A proline stands just ahead of a β-strand in the target, a dUTP diphosphatase from a viral metagenome, and marks one end of the site where an 83-residue minibinder docks. All structures and effects described here are model predictions, plausible but untested by experiment.

Target sequence: MSALMTMPSVKVLRLCVDPELVEYYQNKSNEHNESLSGSHPNSGFDLAAPLSLQAEPDSIVKVDFKIQGAMYEDDSPIGYYLYARSSVVKTGFRLANSVGIIDSGYRGNLMAYFDVIKNDRIDVYQRLVQICAPDLRPFKVEIVDSLDETERGQGGFGSTGV

Starting binder: EKKRTFTYKLNGKPLEAVETEKEGNQATVEFSIKDDKGDEYSGQLIFKLDKKDPTKAKPVAILTYLNKKGKPLPATVEDIKVN

Backbone model:
Amino acid sequence: MSALMTMPSVKVLRLCVDPELVEYYQNKSNEHNESLSGSHPNSGFDLAAPLSLQAEPDSIVKVDFKIQGAMYEDDSPIGYYLYARSSVVKTGFRLANSVGIIDSGYRGNLMAYFDVIKNDRIDVYQRLVQICAPDLRPFKVEIVDSLDETERGQGGFGSTGV
Amino acid sequence: EKKRTFTYKLNGKPLEAVETEKEGNQATVEFSIKDDKGDEYSGQLIFKLDKKDPTKAKPVAILTYLNKKGKPLPATVEDIKVN
């Protein structure tokens, strides 16, 4: 099929989110996907805090986003990054690990650890981090009911329970 | 590895919890309480351990999970003891 031969490789981020977050992320994924037809689409997809937080300086806090993700390029799972957004500069929060590397097989909750450099707060739905593809090229976002299972891991493949 | 137990009051309500996470001299506990109206709050409380007295700690962060009837973050943590 000639269209497939001339199209760039397709990246898709699939997100499984807690029920309370479905409406939020469905709306955000739709906005993101619509923007992909623009001349300079964004490289990242923002994550929103599903909690409120107040913290003192000289502490470290973990934000569990209550979502799981998997990124695919042409139906093959790939790794991806969790980066700070530029808005973090004006806050007292700094990503403790600078950049999160999410392995292609990771299906746990996405999390961010922040060092706290001044008394500050995070409001519910505040966006301090974003998912980016390894090459910073655009990707589609799909909200799904479930991600792929342990079938990708050889250890638990159909032999016994976990 | 030693897991610490924290006893404390959150908005006047006595609580006891085993640390669920440890990071340096910080320990995290989870909480779940109801206010006088029956609204439920849950989240995490992070304590910083005292360097000199292992039975003392102070609160350094509080996280309140999203819920449909949640109130603003609980503000008062007192009477903290580490076991």

That proline is target Pro50. Binder residues 60 to 66 run antiparallel to the target from Glu56 back to Pro50, joined by backbone hydrogen bonds. Each step is compared with the reference, the best design up to that point. Swaps are always in the binder.

What does Gln26Leu/Val60Thr/Ala61Thr do? Gln26 hydrogen-bonds to the backbone of target Ile60, Val60 pairs with target Glu56, both touch target Ser59, and Ala61 rests on target Ala55.

Result: Predicted affinity is far lower, and the model cannot place the binder reliably. Leucine cannot make glutamine's side-chain hydrogen bond, which may contribute.

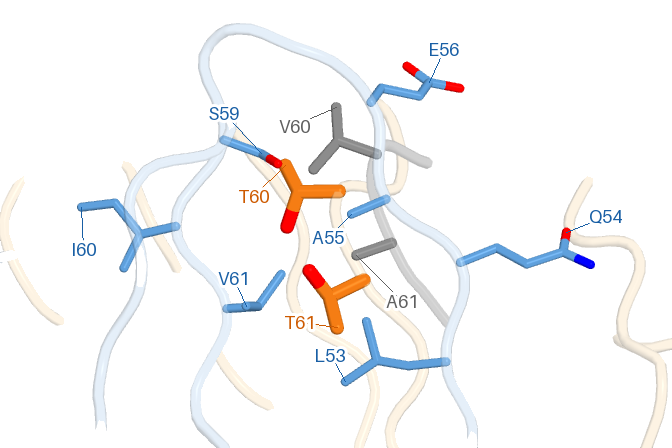
Val60Thr and Ala61Thr near target Ala55, Glu56 and Ser59, with old side chains gray, new ones orange and target residues blue. The close-ups each come from a single predicted structure, whose polar contacts are dashed; the text goes by what most predictions agree on, which may be fewer bonds.

How does Val60Ile/Tyr65His/Asn67Thr/Leu73Phe compare? Val60 lies against target Ser59 and Tyr65 against target Leu51, while Asn67 and Leu73 have no lasting target contact.

Result: This is a much poorer predicted binder. Ile60 keeps its pairing and adds packing on target Glu56, but His65 only grazes target Pro50 and Leu51. Poorer cover of that nonpolar patch is one possible cost.

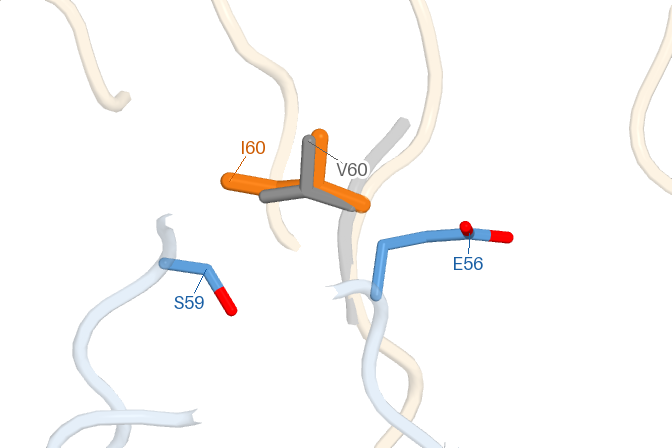
Val60Ile beside target Glu56 and Ser59.

What follows from Pro59Ala/Val60Ser/Ile62Leu/Leu66Asn? Pro59 brushes target Glu56, and Val60, Ile62 and Leu66 pair with target Glu56, Gln54 and Pro50 respectively. Leu66 also touches target Val124.

Result: The swaps are predicted to weaken binding greatly, leaving no dependable docked structure. Removing strand-favoring β-branched residues and a hydrophobic contact together may undermine the pairing.

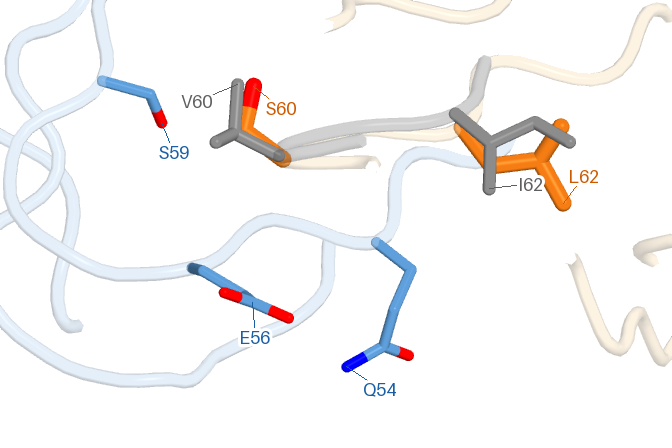
Val60Ser and Ile62Leu with target Gln54, Glu56 and Ser59.

What about Val60Tyr alone? The valine sits at one end of the paired strand, against target Ser59.

Result: It is expected to reduce affinity sharply, and the binder's placement becomes uncertain. An aromatic ring may fit poorly beside this target turn.

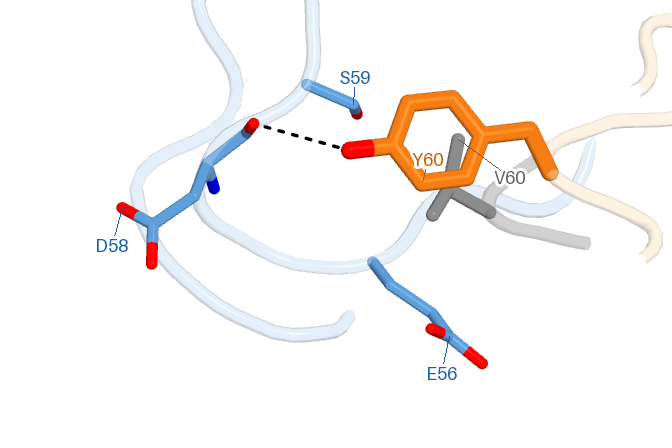
Val60Tyr near target Glu56, Asp58 and Ser59.

How does Lys48Glu/Ile62Leu/Leu63Ile/Thr64Gln fare? Lys48 hydrogen-bonds to the backbone of target Asp58. Ile62 and Thr64 pair with target Gln54 and Ser52, and Leu63 covers target Leu51 and Leu53.

Result: The set is predicted to be strongly deleterious. Pairing and leucine packing persist, but Glu48 leaves the target and Gln26 loses its bond to target Ile60. Those polar losses probably matter.

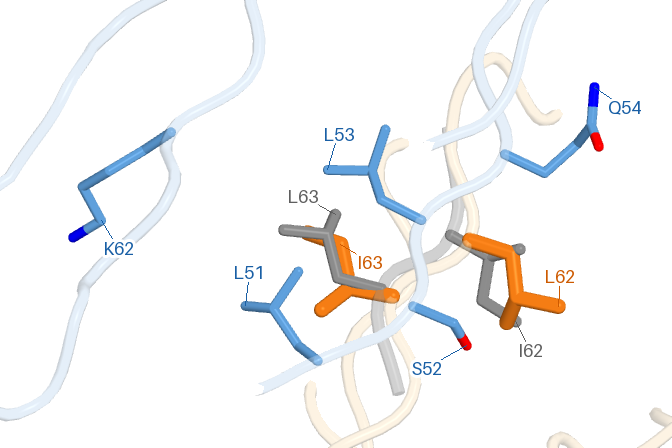
Leu63Ile and Ile62Leu along target Leu51, Ser52, Leu53 and Gln54.

What comes of Ile46Val/Val60Arg/Leu63Ala/Tyr65Phe? In that order, the old residues touch target Val61, Ser59, the Leu51 and Leu53 pair, and Leu51.

Result: Predicted affinity is lower. Arg60 gains a salt bridge to target Glu56 and a hydrogen bond to the backbone of target Pro57, and Phe65 meets target Leu51 and Lys66. However, Val46 loses target Val61 and Ala63 reaches only target Leu53, so thinner hydrophobic packing may outweigh the gains.

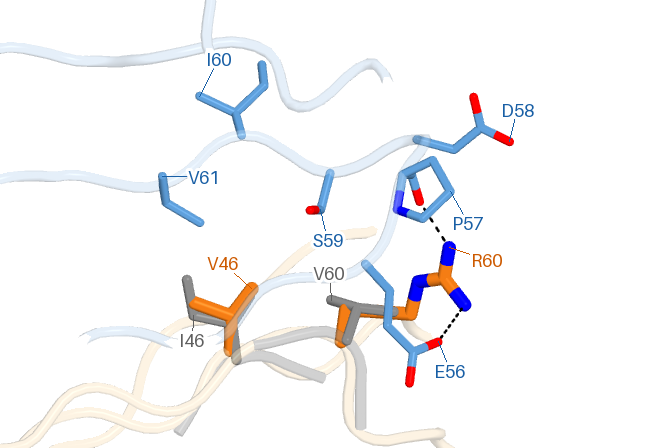
Val60Arg and Ile46Val with target Glu56, Pro57, Ile60 and Val61.

What does Lys48Glu do by itself? The lysine donates a hydrogen bond to the backbone of target Asp58.

Result: Binding is predicted to weaken severely, with no trustworthy arrangement of the complex. Glutamate cannot donate that bond and brings negative charge toward an aspartate, which likely also hurt the earlier set containing it.

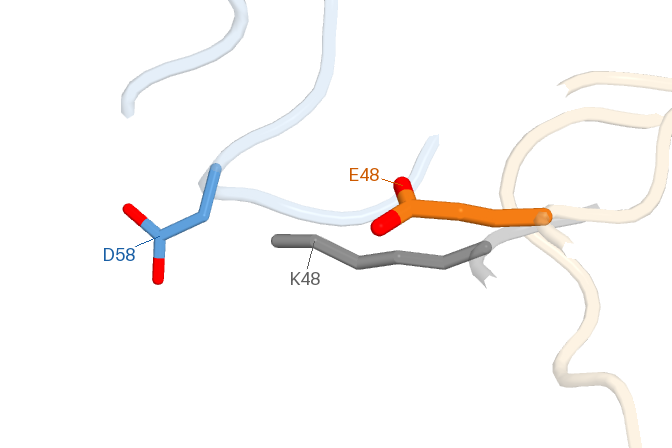
Lys48Glu near target Asp58.

What is the effect of Gln44Tyr? Gln44 lies on the strand next to the pairing strand and has no consistent target contact.

Result: The variant is a far poorer predicted binder, and its docking is unresolved. The known contacts do not explain why.

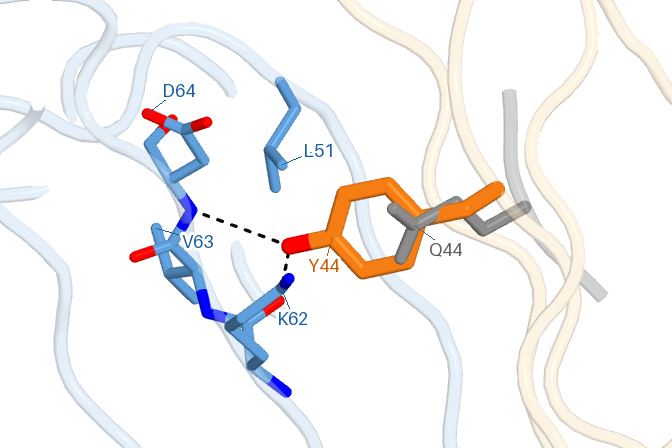
Gln44Tyr near target Leu51, Lys62, Val63 and Asp64.

Where does Lys2Pro/Leu63Ile/Thr64Val lead? Lys2 has no regular target partner, Leu63 contacts target Leu51 and Leu53, and Thr64 pairs with target Ser52.

Result: The combination is expected to enhance affinity and becomes the reference. Ile63 and Val64 keep the same partners, and Pro2 gains none, so contacts do not account for the improvement. Isoleucine and valine may stabilize the strand, though no swap is isolated and Leu63Ile also appeared in a losing set.

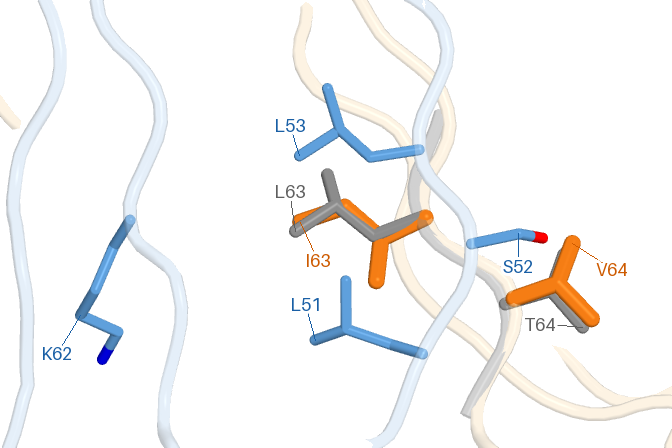
Leu63Ile and Thr64Val opposite target Leu51, Ser52 and Leu53.

How does Glu21Tyr/Lys48Tyr/Val60Ser/Val64Tyr perform? Glu21 forms a salt bridge with target Lys62, Lys48 bonds to target Asp58, and the valines pair with target Glu56 and Ser52.

Result: Predicted affinity falls steeply, and no convincing complex emerges. Losing both charged anchors along with the valines could explain it.

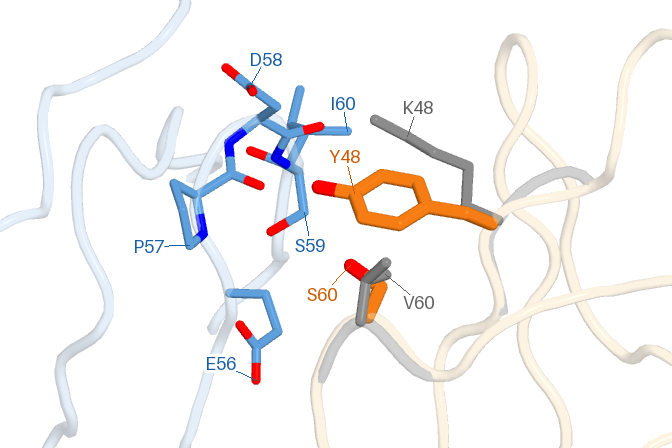
Val60Ser and Lys48Tyr, overlaid on the earlier design's pose, near target Glu56, Asp58 and Ser59.

What happens with Glu23Leu? The glutamate lies against target Ile60.

Result: This swap is predicted to be beneficial and joins the reference. Leu23 only lightly touches target Ile60 and Tyr113, while binder Tyr65 gains packing on target Pro50 and Leu51 and a hydrogen bond to the backbone of target Asp64. Removing a charge from a nonpolar surface may let the whole binder settle better.

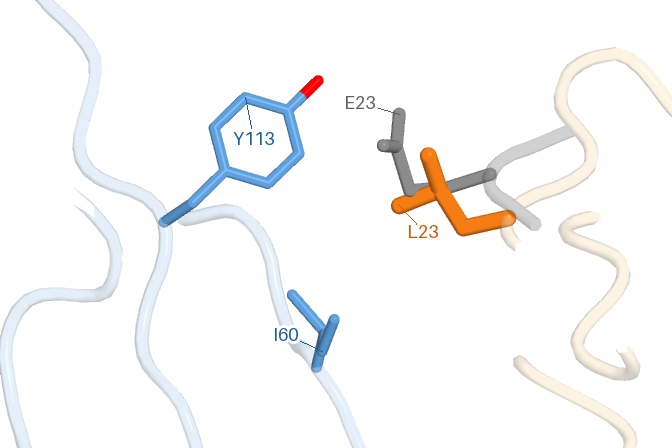
Glu23Leu beside target Ile60 and Tyr113.

What does Leu23Lys/Gln26Lys/Tyr65Leu/Lys68Arg bring? Leu23 and Gln26 adjoin target Ile60, Tyr65 spans target Pro50, Leu51, Asp64 and Lys66, and Lys68 skims target Glu20.

Result: It is expected to reduce affinity greatly, and the model finds no reliable binding mode. Lysines probably suit the surroundings of target Ile60 poorly, particularly with target Lys62 nearby.

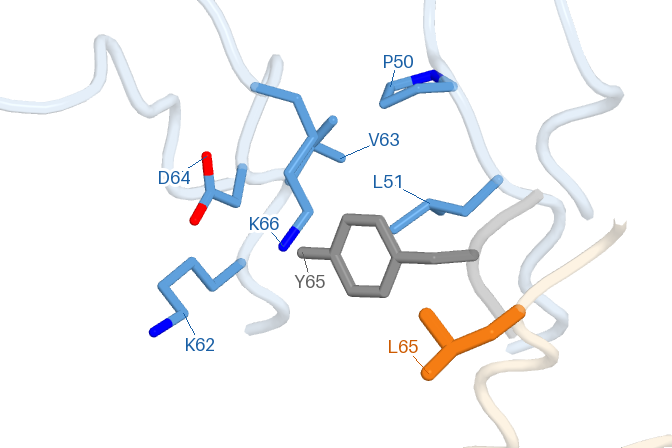
Tyr65Leu among target Pro50, Leu51, Asp64 and Lys66.

How does Leu15Met/Tyr65Glu/Pro72Ala/Pro74Asp turn out? Tyr65 covers the patch around target Leu51 and Lys66, Pro72 grazes target Val124, and Leu15 and Pro74 make no persistent target contact.

Result: Predicted affinity is higher, and this becomes the reference. Glu65 forms a salt bridge with target Lys66, and Asp74 with target Arg121. Binder Thr76 and Val77 now engage target Gln54, and Leu23 settles on target Ile60. Charge pairing and a loop freed of prolines may both help, but their shares are unknown.

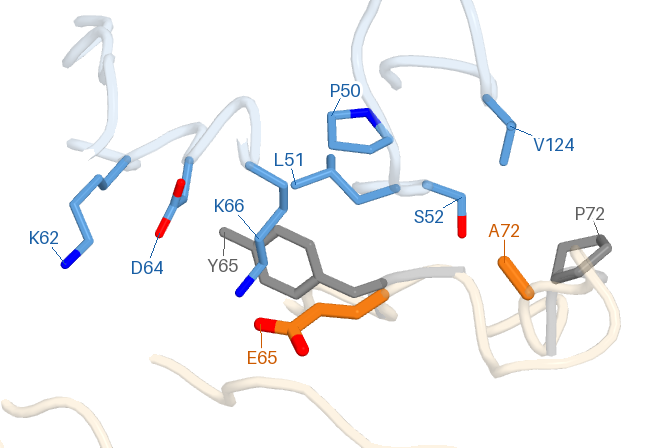
Tyr65Glu and Pro72Ala with target Leu51, Ser52, Lys66 and Val124.

What results from Glu21Lys/Leu66Phe/Ala75Asp? Glu21 bonds with target Lys62 and Tyr113, Leu66 rests on target Pro50 and Val124, and Ala75 brushes target Gln54 and Arg121.

Result: Binding is predicted to be much weaker. Lys21 puts positive charge near target Lys62, and Phe66 trades target Val124 for Glu20. The binder loop also lets go of target Arg121 and Gln54. Repulsion and loop displacement are both plausible causes.

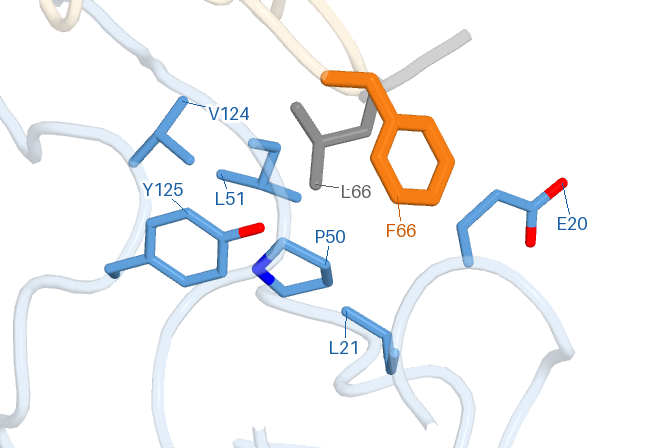
Leu66Phe near target Glu20, Pro50 and Val124.

How about Val60Ala/Val64Ile/Leu66Ile/Asp74Pro? The first three positions pair with target Glu56, Ser52 and Pro50, and Asp74 bridges to target Arg121.

Result: These swaps are predicted to be highly deleterious. Backbone pairing survives, but Ala60 no longer touches target Ser59, the bridge disappears, and binder Thr76 and Val77 disengage. Asp74 may help hold that loop in place.

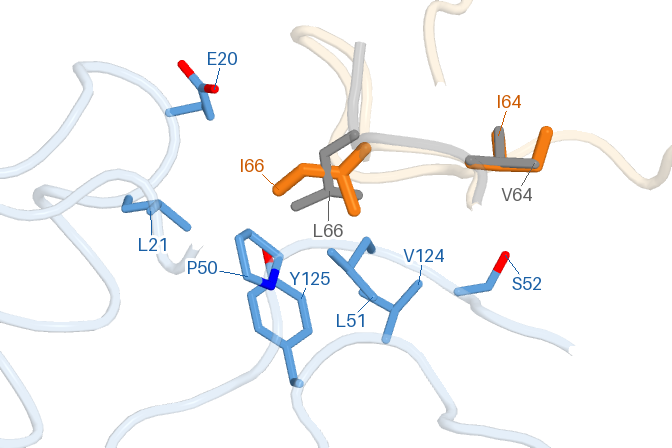
Leu66Ile and Val64Ile with target Pro50, Ser52 and Val124.

What does Leu66Phe do on its own? The leucine fits against target Pro50 and Val124.

Result: It gives a poorer predicted binder. Phe66 keeps those contacts and adds target Leu21 and Tyr125, while binder Leu73 gains a backbone hydrogen bond to target Ser52. The added contacts do not explain the decline, though leucine's shape may simply fit better.

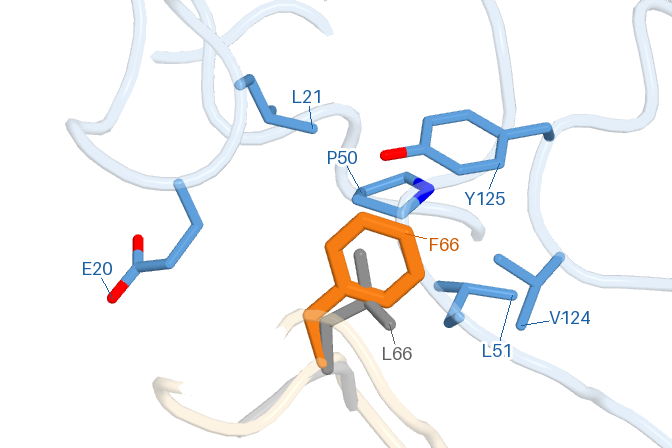
Leu66Phe among target Leu21, Pro50, Val124 and Tyr125.

What is the effect of Gln26Thr/Ile62His/Asp74Leu? Gln26 holds target Ser59 and Ile60, Ile62 pairs with target Gln54, and Asp74 with target Arg121.

Result: Predicted affinity drops markedly. His62 keeps its pairing and Leu74 moves onto target Ser52 and Leu53, but Thr26 loses contact. Binder Glu21 and Ile46 also lose their partners, suggesting that new loop packing cannot replace the grip on target residues 59 to 62.

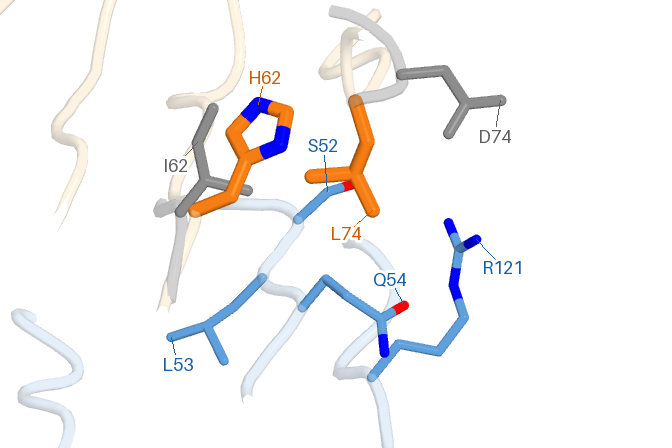
Ile62His and Asp74Leu near target Ser52, Leu53, Gln54 and Arg121.

The best design carries Lys2Pro/Leu15Met/Glu23Leu/Leu63Ile/Thr64Val/Tyr65Glu/Pro72Ala/Pro74Asp. It is a far better predicted binder than the start, with a confidently modelled interface.

Final binder: EPKRTFTYKLNGKPMEAVETEKLGNQATVEFSIKDDKGDEYSGQLIFKLDKKDPTKAKPVAIIVELNKKGKALDATVEDIKVN

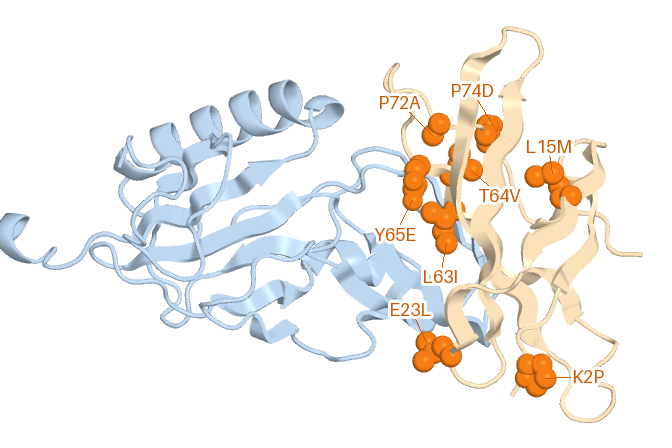
The whole final complex, with the target pale blue, the binder pale orange and side chains that differ from the start as orange spheres.

What does this target want from a binder? The predictions favor a strand paired with target Pro50 to Glu56, using β-branched residues at binder positions 60 and 62 to 64, with Leu66 on target Pro50 and Val124. Hydrophobic binder residues cover the target's nonpolar side chains: Ile63 on Leu51 and Leu53, Ile46 on Val61, and Leu23 on Ile60 and Tyr113.

Around this core, they favor acidic binder residues at 21, 65 and 74, facing target Lys62, Lys66 and Arg121 respectively. Binder Lys48 and Gln26 supply hydrogen bonds to the backbone of target Asp58 and Ile60. Many of these preferences rest on grouped swaps. Single swaps support leucine at binder position 23 and argue against glutamate at 48, tyrosine at 44 or 60, and phenylalanine at 66, even where the larger side chain touches more of the target.